# Shaping a nanobody interface against ParE

The target was the plasmid stabilization system protein ParE from Brevundimonas: MKVRLSAQARTDLLGHIAWLDDRSPSAADRAEAAIYLAIDLLTLFPLSGSSCADSTRQFPVRFGRDGYVLRYQVMPDHLLVRRIFHSRQERD

The starting binder was a nanobody of 121 residues: QVQLQESGGGLVQPGGSLRLSCAASGRIDGYYAMSWFRQAPGKEREFVAVAFWDDGNTFYADSVQGRFTVSRDDAKNTVYLQMNSLKPEDTAVYYCAILIRRGRFRSEVYWGQGTQVTVSS

The two are predicted to dock like this:
């Protein structure tokens, strides 16, 4: 299954990685790897995350004391990552 | 370049327990996630549990949450699945997989051969 990140999810990812890179380049590398490994798992098994409203799902990615939540949707021919929230970020 | 071997499957009565092992051999350099999947007869393969290289970063399918525990032994390159309170619907072939990110744009997936778990009275 192919994966696509929405424009907002790409912006989310870049923001999170830039924030970490400014503080610790090695932490930024590890966080990016964890996020993409989770996406890889979801492209193989799209129903692995927990169901949410509006036909979306979420998959948590913990990283140290912080973490991220991938909000995604399973489309007929691809997985659409809609958002990548930080764990302390309010989510609708 | 990575080979996975599952073990520990078998026949068990409802309410029983089993512990599966997945030993990885070969080069595991990079960031990785070791996962368990299962496939029941006539059904699609489904996610069970995942453990990332970072301690405490685990996630479980809703159907097994609270009953199954994934853990790993980095010294042995081995991941375990402790399955408690087993039910007939847990009957499946269980597969181990490792997802490895060897660089910013390179990822690999390796699969084991599977081990049968049968829960029946």
């Amino acid at each position: 299954m192919k994966v696509r990140l929405s424009a907002q999810a790409r912006t989310d990812l870049l923001g999170h990685i830039a924030w970490l890179d400014d503080r610790s380049p090695s932490a930024a590398d590890r966080a990016e790897a964890a996020i993409y490994l989770a996406i890889d798992l979801l492209t193989l098994f799209p129903l692995s995350g927990s169901s949410c409203a509006d036909s979306t799902r979420q998959f948590p990615v913990r990283f140290g004391r912080d973490g991220y939540v991938l909000r995604y949707q399973v489309m007929p021919d691809h997985l659409l990552v809609r958002r990548i929230f930080h764990s302390r970020q309010e989510r609708d | 370049q990575v080979q996975l071997q599952e073990s520990g499957g078998g026949l068990v009565q409802p309410g029983g327990s089993l512990r599966l092992s997945c030993a990885a051999s070969g080069r595991i350099d990079g960031y990785y996630a070791m996962s368990w999947f299962r496939q029941a007869p006539g059904k699609e393969r489904e996610f069970v549990a995942v453990a990332f290289w970072d301690d405490g970063n685990t996630f479980y399918a809703d159907s097994v949450q609270g009953r199954f525990t994934v853990s790993r032994d980095d010294a042995k390159n081995t991941v375990y699945l402790q399955m408690n309170s087993l039910k007939p619907e847990d009957t499946a072939v269980y597969y181990c997989a490792i997802l490895i990110r060897r660089g910013r744009f390179r990822s690999e997936v390796y699969w084991g051969q599977g081990t049968q778990v049968t829960v029946s009275s």

The site centered on a target helix running from about Asp29 to Leu44. Ala33, Leu37 and Leu41 gave it a nonpolar face, bordered by charged Asp29, Arg30 and Asp40, with Phe45, Phe59 and Pro60 nearby. The nanobody covered this surface with its three CDR loops and part of its framework.

All structures and effects on binding described here were computed, not measured. Residues are numbered sequentially along each chain, without an antibody numbering scheme. Every mutation was in the binder, and each trial was compared with the parent, the best design up to that point.

## Contacts along the target helix

Trial 1 put asparagine in place of Val50, glutamate in place of Phe52 and serine in place of Phe59. Computed binding went down sharply. In the parent, these CDR2 residues had covered target Leu41, Leu37 and Ala38, and Phe59 and Pro60, respectively. The variant could not be placed reliably, probably because polar groups made poor partners for so much nonpolar surface.

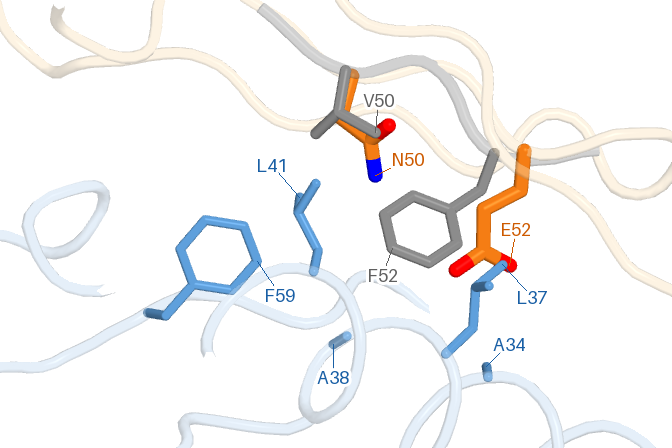
Glutamate at binder position 52 and asparagine at 50 near target Leu37, Ala38 and Leu41, with old side chains gray, new ones orange and target residues blue. In every panel, a dashed line is a polar contact in that particular model; the text follows the consensus of the predictions, so the two can differ.

Trial 2, with isoleucine in place of both Tyr31 and Leu99, was predicted to be strongly deleterious. Tyr31 had rested against target Asp29, Arg30 and Ala33, and Leu99 against target Asp40 and Leu41. No dependable binding pose emerged. Isoleucine is nonpolar but branches close to the backbone, so its shape may have fitted badly at either position.

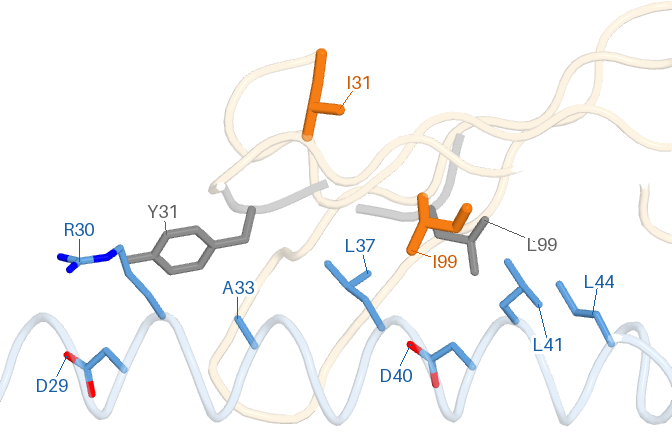
Isoleucine at binder positions 31 and 99, laid onto the parent's pose near target Asp29, Arg30, Asp40 and Leu41.

With glycine in place of Asp55 and aspartate in place of Glu108, trial 3 scored above the parent and replaced it. Neither position touched the target consistently, before or after. Elsewhere, binder Arg104 gained target Tyr36 and binder Phe105 reached target Val3 and Leu5, while binder Phe52 lost target Leu37. The loops may have resettled, but the mutated residues' own contacts did not explain the gain.

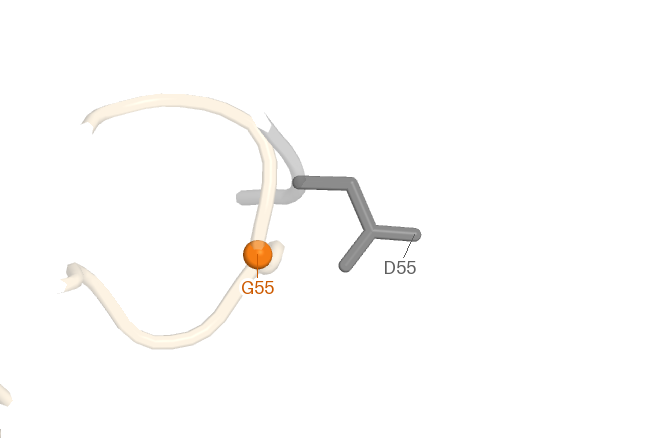
Glycine in place of binder Asp55, with no target residue close enough to be drawn.

Trial 4 introduced glutamate in place of Tyr31 and proline in place of Arg101, and computed binding fell steeply. The parent's tyrosine had hydrogen-bonded to target Asp29, and its arginine had lain along target Ala33 and Leu37. The new complex was too uncertain to interpret. Glutamate could have repelled that aspartate, and proline could have distorted CDR3.

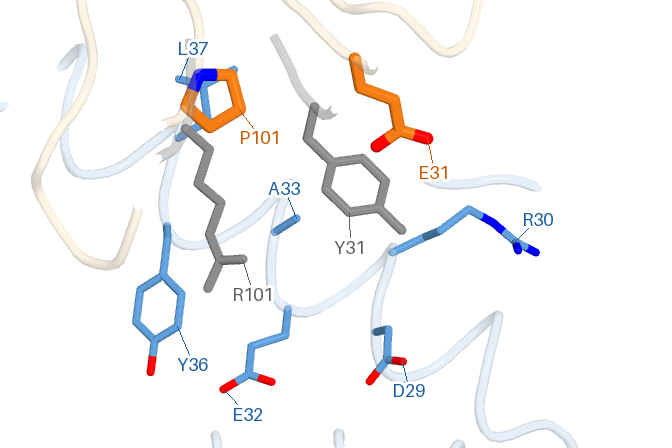
Glutamate at binder position 31 and proline at 101 near target Asp29, Arg30, Ala33 and Leu37.

Serine in place of binder Asp29 and leucine in place of Arg101, in trial 5, were predicted to be beneficial, and both were carried forward. Position 29 made no lasting contact in either form. Leu101 kept the arginine's contacts with target Ala33 and Leu37 and added Tyr36. A nonpolar side chain plausibly suited this patch, although the serine's share was not separated out.

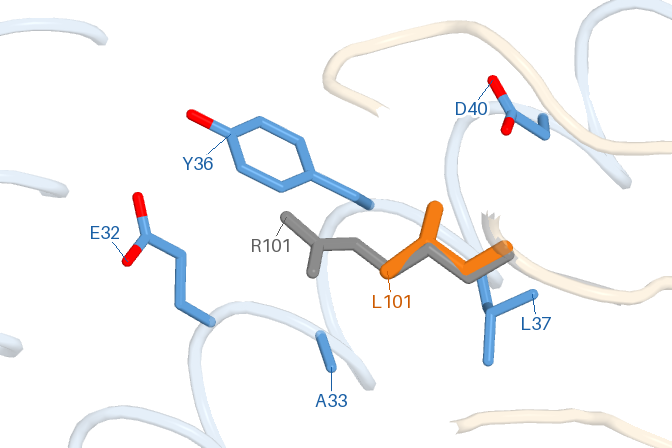
Leucine in place of binder Arg101 beside target Ala33, Tyr36 and Leu37.

## Polar contacts and neighboring packing

Trial 6 placed glutamate at binder position 57 instead of asparagine, and lysine in place of Ser107. It scored far below the parent. Asn57 had hydrogen-bonded to the backbone of target Arg62, and Ser107 to target Asp40. Although each new charge looked complementary, no trustworthy pose was found. The longer side chains may not have fitted.

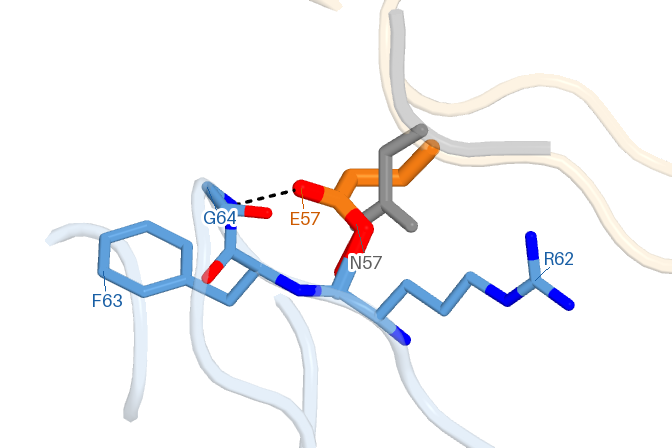
Glutamate in place of binder Asn57 near target Arg62, Phe63 and Gly64.

Trial 7 combined leucine in place of Ser35, glutamine in place of Leu101 and asparagine in place of Ser107. Computed binding dropped markedly. Leu35 packed against target Leu41, which serine had only grazed, and Asn107 retained the hydrogen bond to target Asp40. However, Gln101 lost target Tyr36, and binder Phe105 lost target Leu5. Poorer CDR3 packing may have outweighed the added contact.

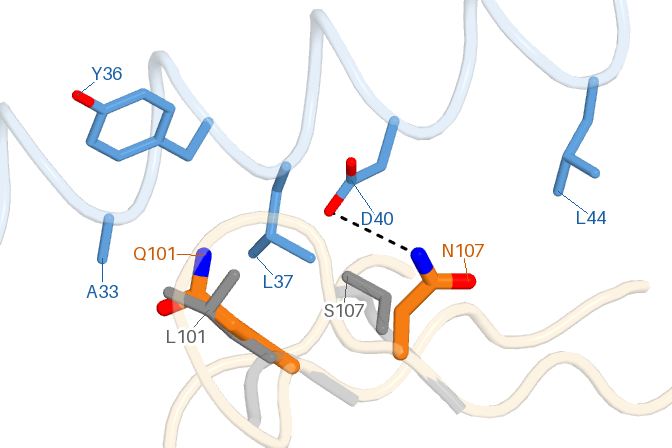
Glutamine at binder position 101 and asparagine at 107 beside target Tyr36, Leu37 and Asp40.

Tyrosine in place of Phe52, isoleucine in place of Leu101 and asparagine in place of Ser107 made trial 8 strongly deleterious in the prediction. The original residues had met the target helix from Ala33 to Asp40, with Phe52 now touching Ala34 and Leu37. Despite the conservative chemistry, the variant had no reliable pose, leaving the cause unresolved.

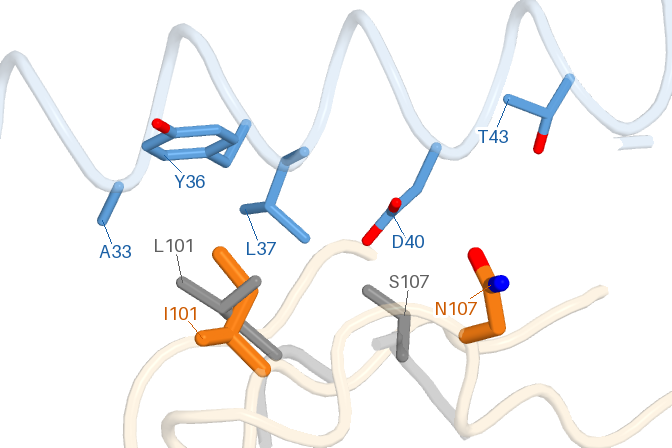
Isoleucine at binder position 101 and asparagine at 107 near target Ala33, Tyr36, Leu37 and Asp40.

In trial 9, methionine stood in place of Ser35, glycine in place of Asn57 and proline in place of Arg104. Computed binding went up, and this design became the parent. Met35 reached target Leu41 and Phe45, while binder Phe47 gained that same phenylalanine and binder Leu99 gained target Leu44. Gly57 gave up the hydrogen bond to target Arg62, and Pro104 stayed against target Tyr36 without the arginine's hydrogen bond. Broader nonpolar packing apparently compensated, though no single mutation could be credited.

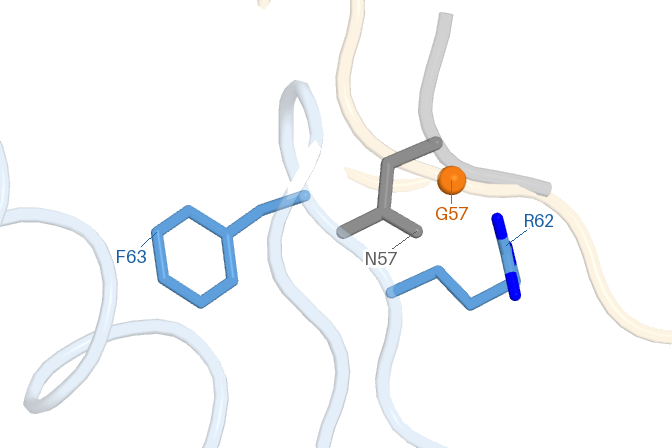
Glycine in place of binder Asn57 near target Arg62 and Phe63.

## The nonpolar face and the start of the helix

Trial 10, with tryptophan in place of Val50 and valine in place of both Leu99 and Leu101, scored well below the parent. Trp50 added target Ala38 and Phe59, but binder Met35 and Phe47 lost target Phe45. Val99 traded target Asp40 and Leu44 for Leu37, and Val101 lost target Ala33 and Tyr36. The valines probably lacked reach, and the large indole may have displaced its neighbors.

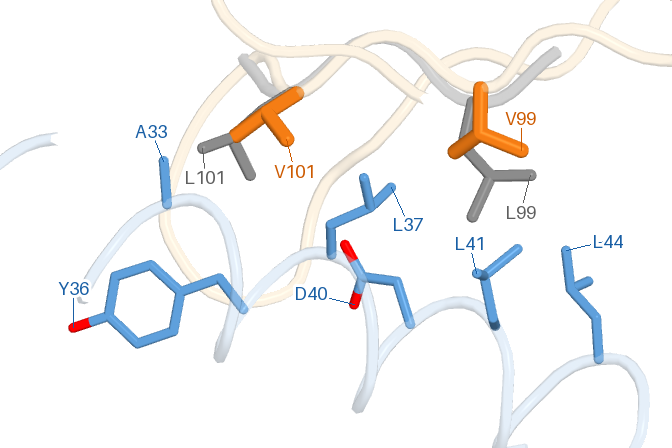
Valine at binder positions 99 and 101 facing target Tyr36, Leu37, Asp40, Leu41 and Leu44.

Trial 11 used glutamate in place of Trp53 and tryptophan in place of binder Phe59. Computed binding went down substantially. Trp53 had spanned target Arg30, Ala33, Ala34 and Leu37, whereas glutamate held no persistent contact. Trp59 met the same target residues as before, Phe59 and Pro60. Uncovering the helix seemed the likelier cost, though binder Tyr31 shifted onto part of that surface.

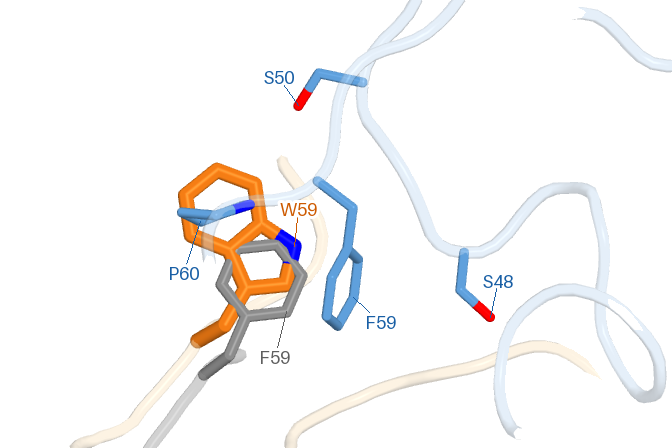
Tryptophan in place of binder Phe59 beside target Phe59 and Pro60.

Trial 12 made a single mutation, aspartate in place of Tyr31, which was predicted to be severely deleterious. Aspartate kept target Ala33 but lost Asp29 and Arg30, and packing on target Phe45 also receded. The short acid presumably could not replace the ring's broad surface and may have been repelled by target Asp29.

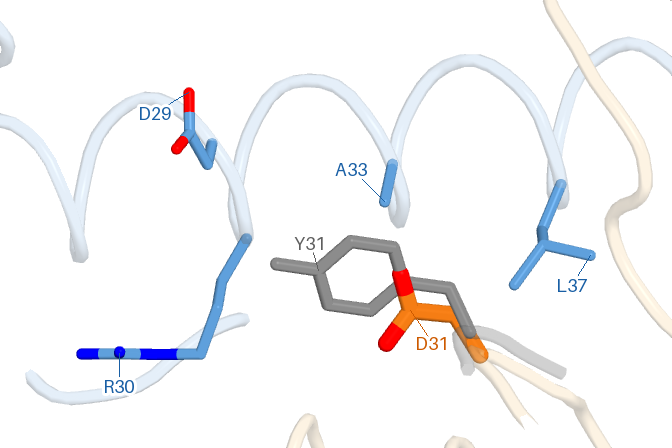
Aspartate in place of binder Tyr31 near target Asp29, Arg30 and Ala33.

Valine in place of Asp54, alone in trial 13, scored above the parent and was kept. The aspartate had no stable contact by this stage, whereas valine settled against target Arg30, Ala33 and Ala34. Binder Trp53 withdrew from the first two, and binder Phe52 exchanged target Ala34 for target Phe59. A compact nonpolar group probably suited the shallow surface over the alanines.

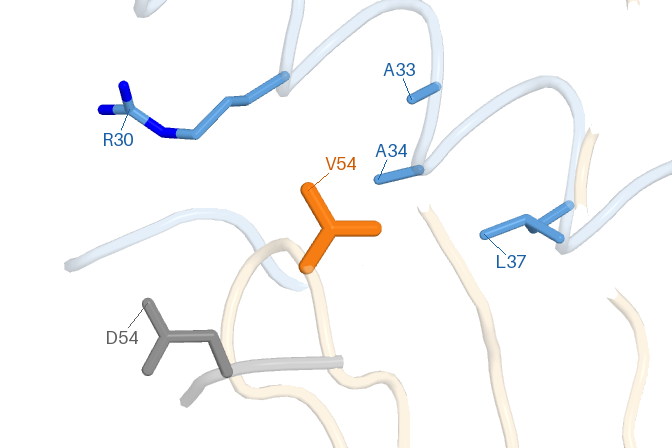
Valine in place of binder Asp54 beside target Arg30, Ala33 and Ala34, with the earlier binder laid onto the new pose.

## Aromatic contacts around the site

Trial 14 brought glycine in place of Tyr31, tyrosine in place of Phe52 and asparagine in place of Ser107. Computed binding declined greatly, and the variant's placement was uncertain. Glycine removed the ring that had met target Asp29 and Arg30, while tyrosine added a hydroxyl where phenylalanine had faced target Leu37, Ala38 and Phe59. Any of the mutations could have contributed.

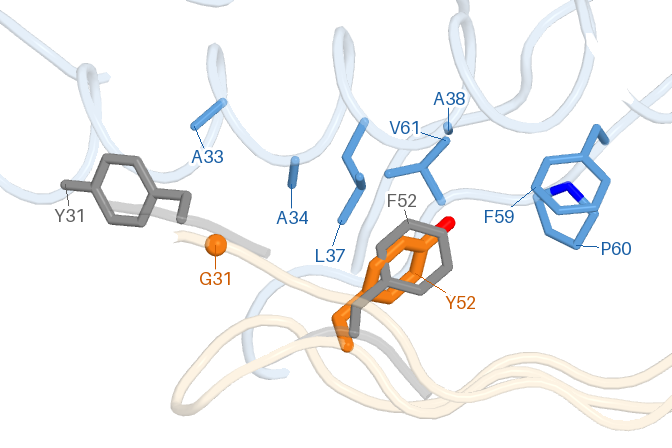
Tyrosine at binder position 52 and glycine at 31 near target Ala33, Leu37, Ala38 and Phe59.

Tyrosine in place of Phe105, in trial 15, was predicted to be neutral, so the parent stayed. Both rings lay against target Val3, Leu5, Tyr36 and Ile39. The hydroxyl was evidently accommodated without adding anything useful.

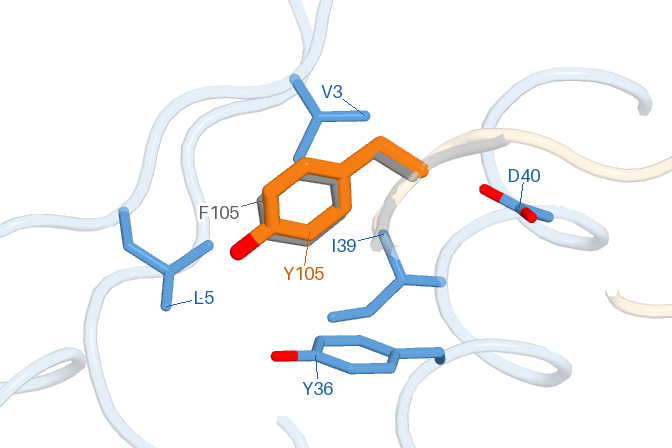
Tyrosine in place of binder Phe105 among target Val3, Leu5, Tyr36 and Ile39.

Trial 16, with histidine in place of Tyr32 and threonine in place of Pro104, scored below the parent. Position 32 still only brushed target Leu37, and position 104 still met target Tyr36. These unchanged contacts did not account for the loss, although proline might have helped hold the loop's shape.

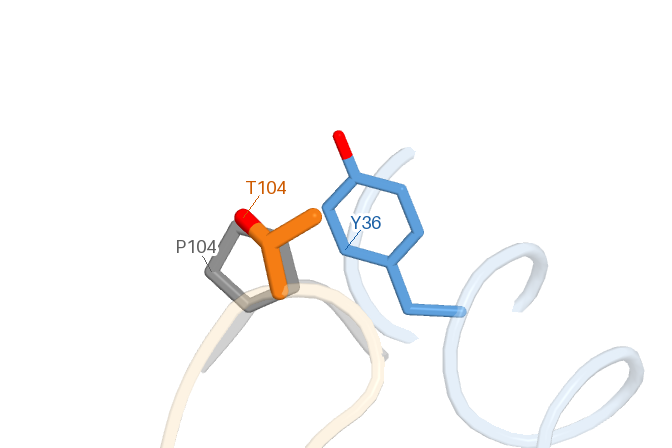
Threonine in place of binder Pro104 beside target Tyr36.

Computed binding also went down in trial 17, with threonine in place of binder Phe59 and tyrosine in place of Leu99. Both kept their target partners, and Thr59 added a hydrogen bond to the backbone of target Pro60. Other contacts shifted: binder Val50 lost target Leu41, binder Phe47 left target Phe45, and binder Tyr31 lost its hydrogen bond. The bulkier residue at 99 may have unsettled the fit.

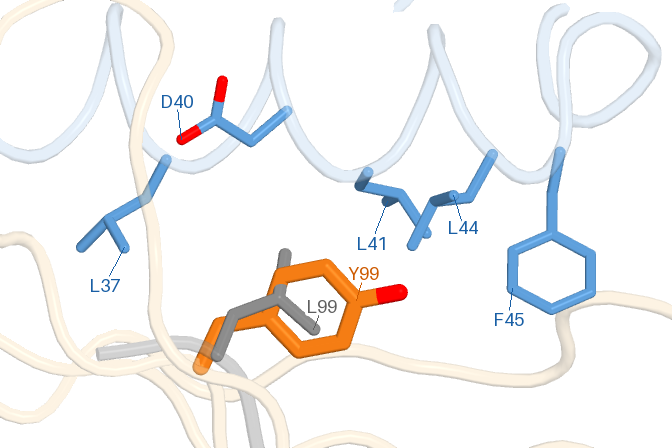
Tyrosine in place of binder Leu99 beside target Asp40, Leu41 and Leu44.

Trial 18 set isoleucine in place of Tyr31 and alanine in place of Val50, and was predicted to be highly deleterious. No credible pose resulted. Isoleucine could not supply the hydrogen bond to target Asp29, and alanine probably offered too little surface to target Leu41.

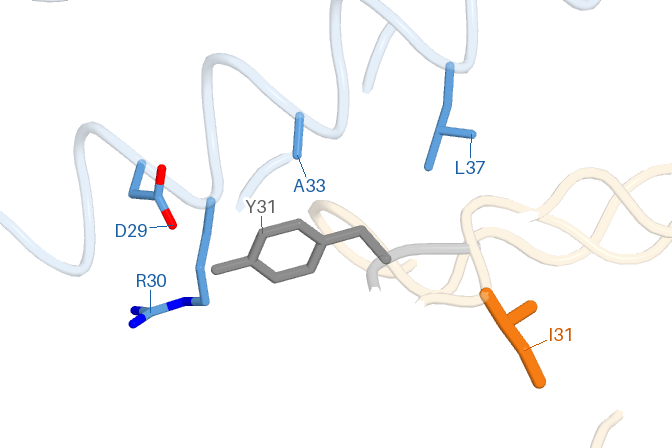
Isoleucine in place of binder Tyr31, laid onto the parent's pose near target Asp29, Arg30 and Ala33.

## The complete interface

The best design came from trial 13. It carried Ser29, Met35, Val54, Gly55, Gly57, Leu101, Pro104 and Asp108, and its computed binding was far above that of the start, with a confidently modelled interface.

Its sequence was: QVQLQESGGGLVQPGGSLRLSCAASGRISGYYAMMWFRQAPGKEREFVAVAFWVGGGTFYADSVQGRFTVSRDDAKNTVYLQMNSLKPEDTAVYYCAILILRGPFRSDVYWGQGTQVTVSS

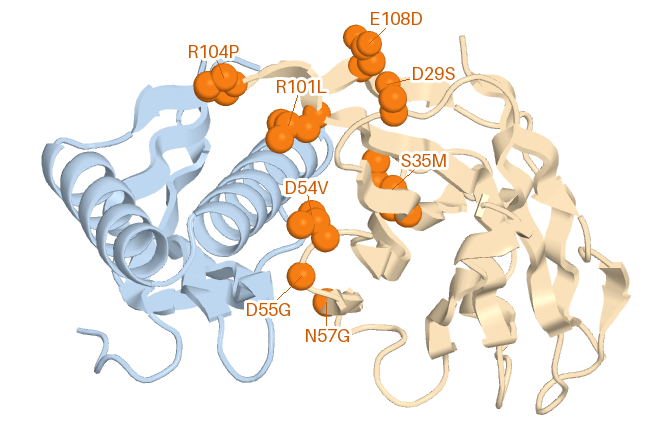
The final complex, with the target pale blue, the binder pale orange and side chains differing from the start as orange spheres.

The predictions favored close nonpolar coverage of the ParE helix. Binder Met35, Phe47, Val50 and Leu99 gathered around target Leu41, while Phe52 and Leu101 covered target Leu37. Framework residues Phe37, Arg45 and Trp111 extended the cover over target Leu44 and Phe45. At the edges, binder Phe59 met target Phe59 and Pro60, and either phenylalanine or tyrosine served at binder position 105.

Single mutations gave the clearest preferences: valine over aspartate at binder position 54, and tyrosine over aspartate at 31. Every variant that replaced Tyr31 or Ser107, the hydrogen-bond partners of target Asp29 and Asp40, scored far lower, though most carried other mutations.

With the same caution about combined mutations, the predictions argued against polar groups on the nonpolar face and against shortening or rebranching the leucines at binder positions 99 and 101. Extra bulk, an added hydrogen bond or a seemingly complementary charge did not ensure better computed binding. The favored side chains matched the local surface in both shape and chemistry.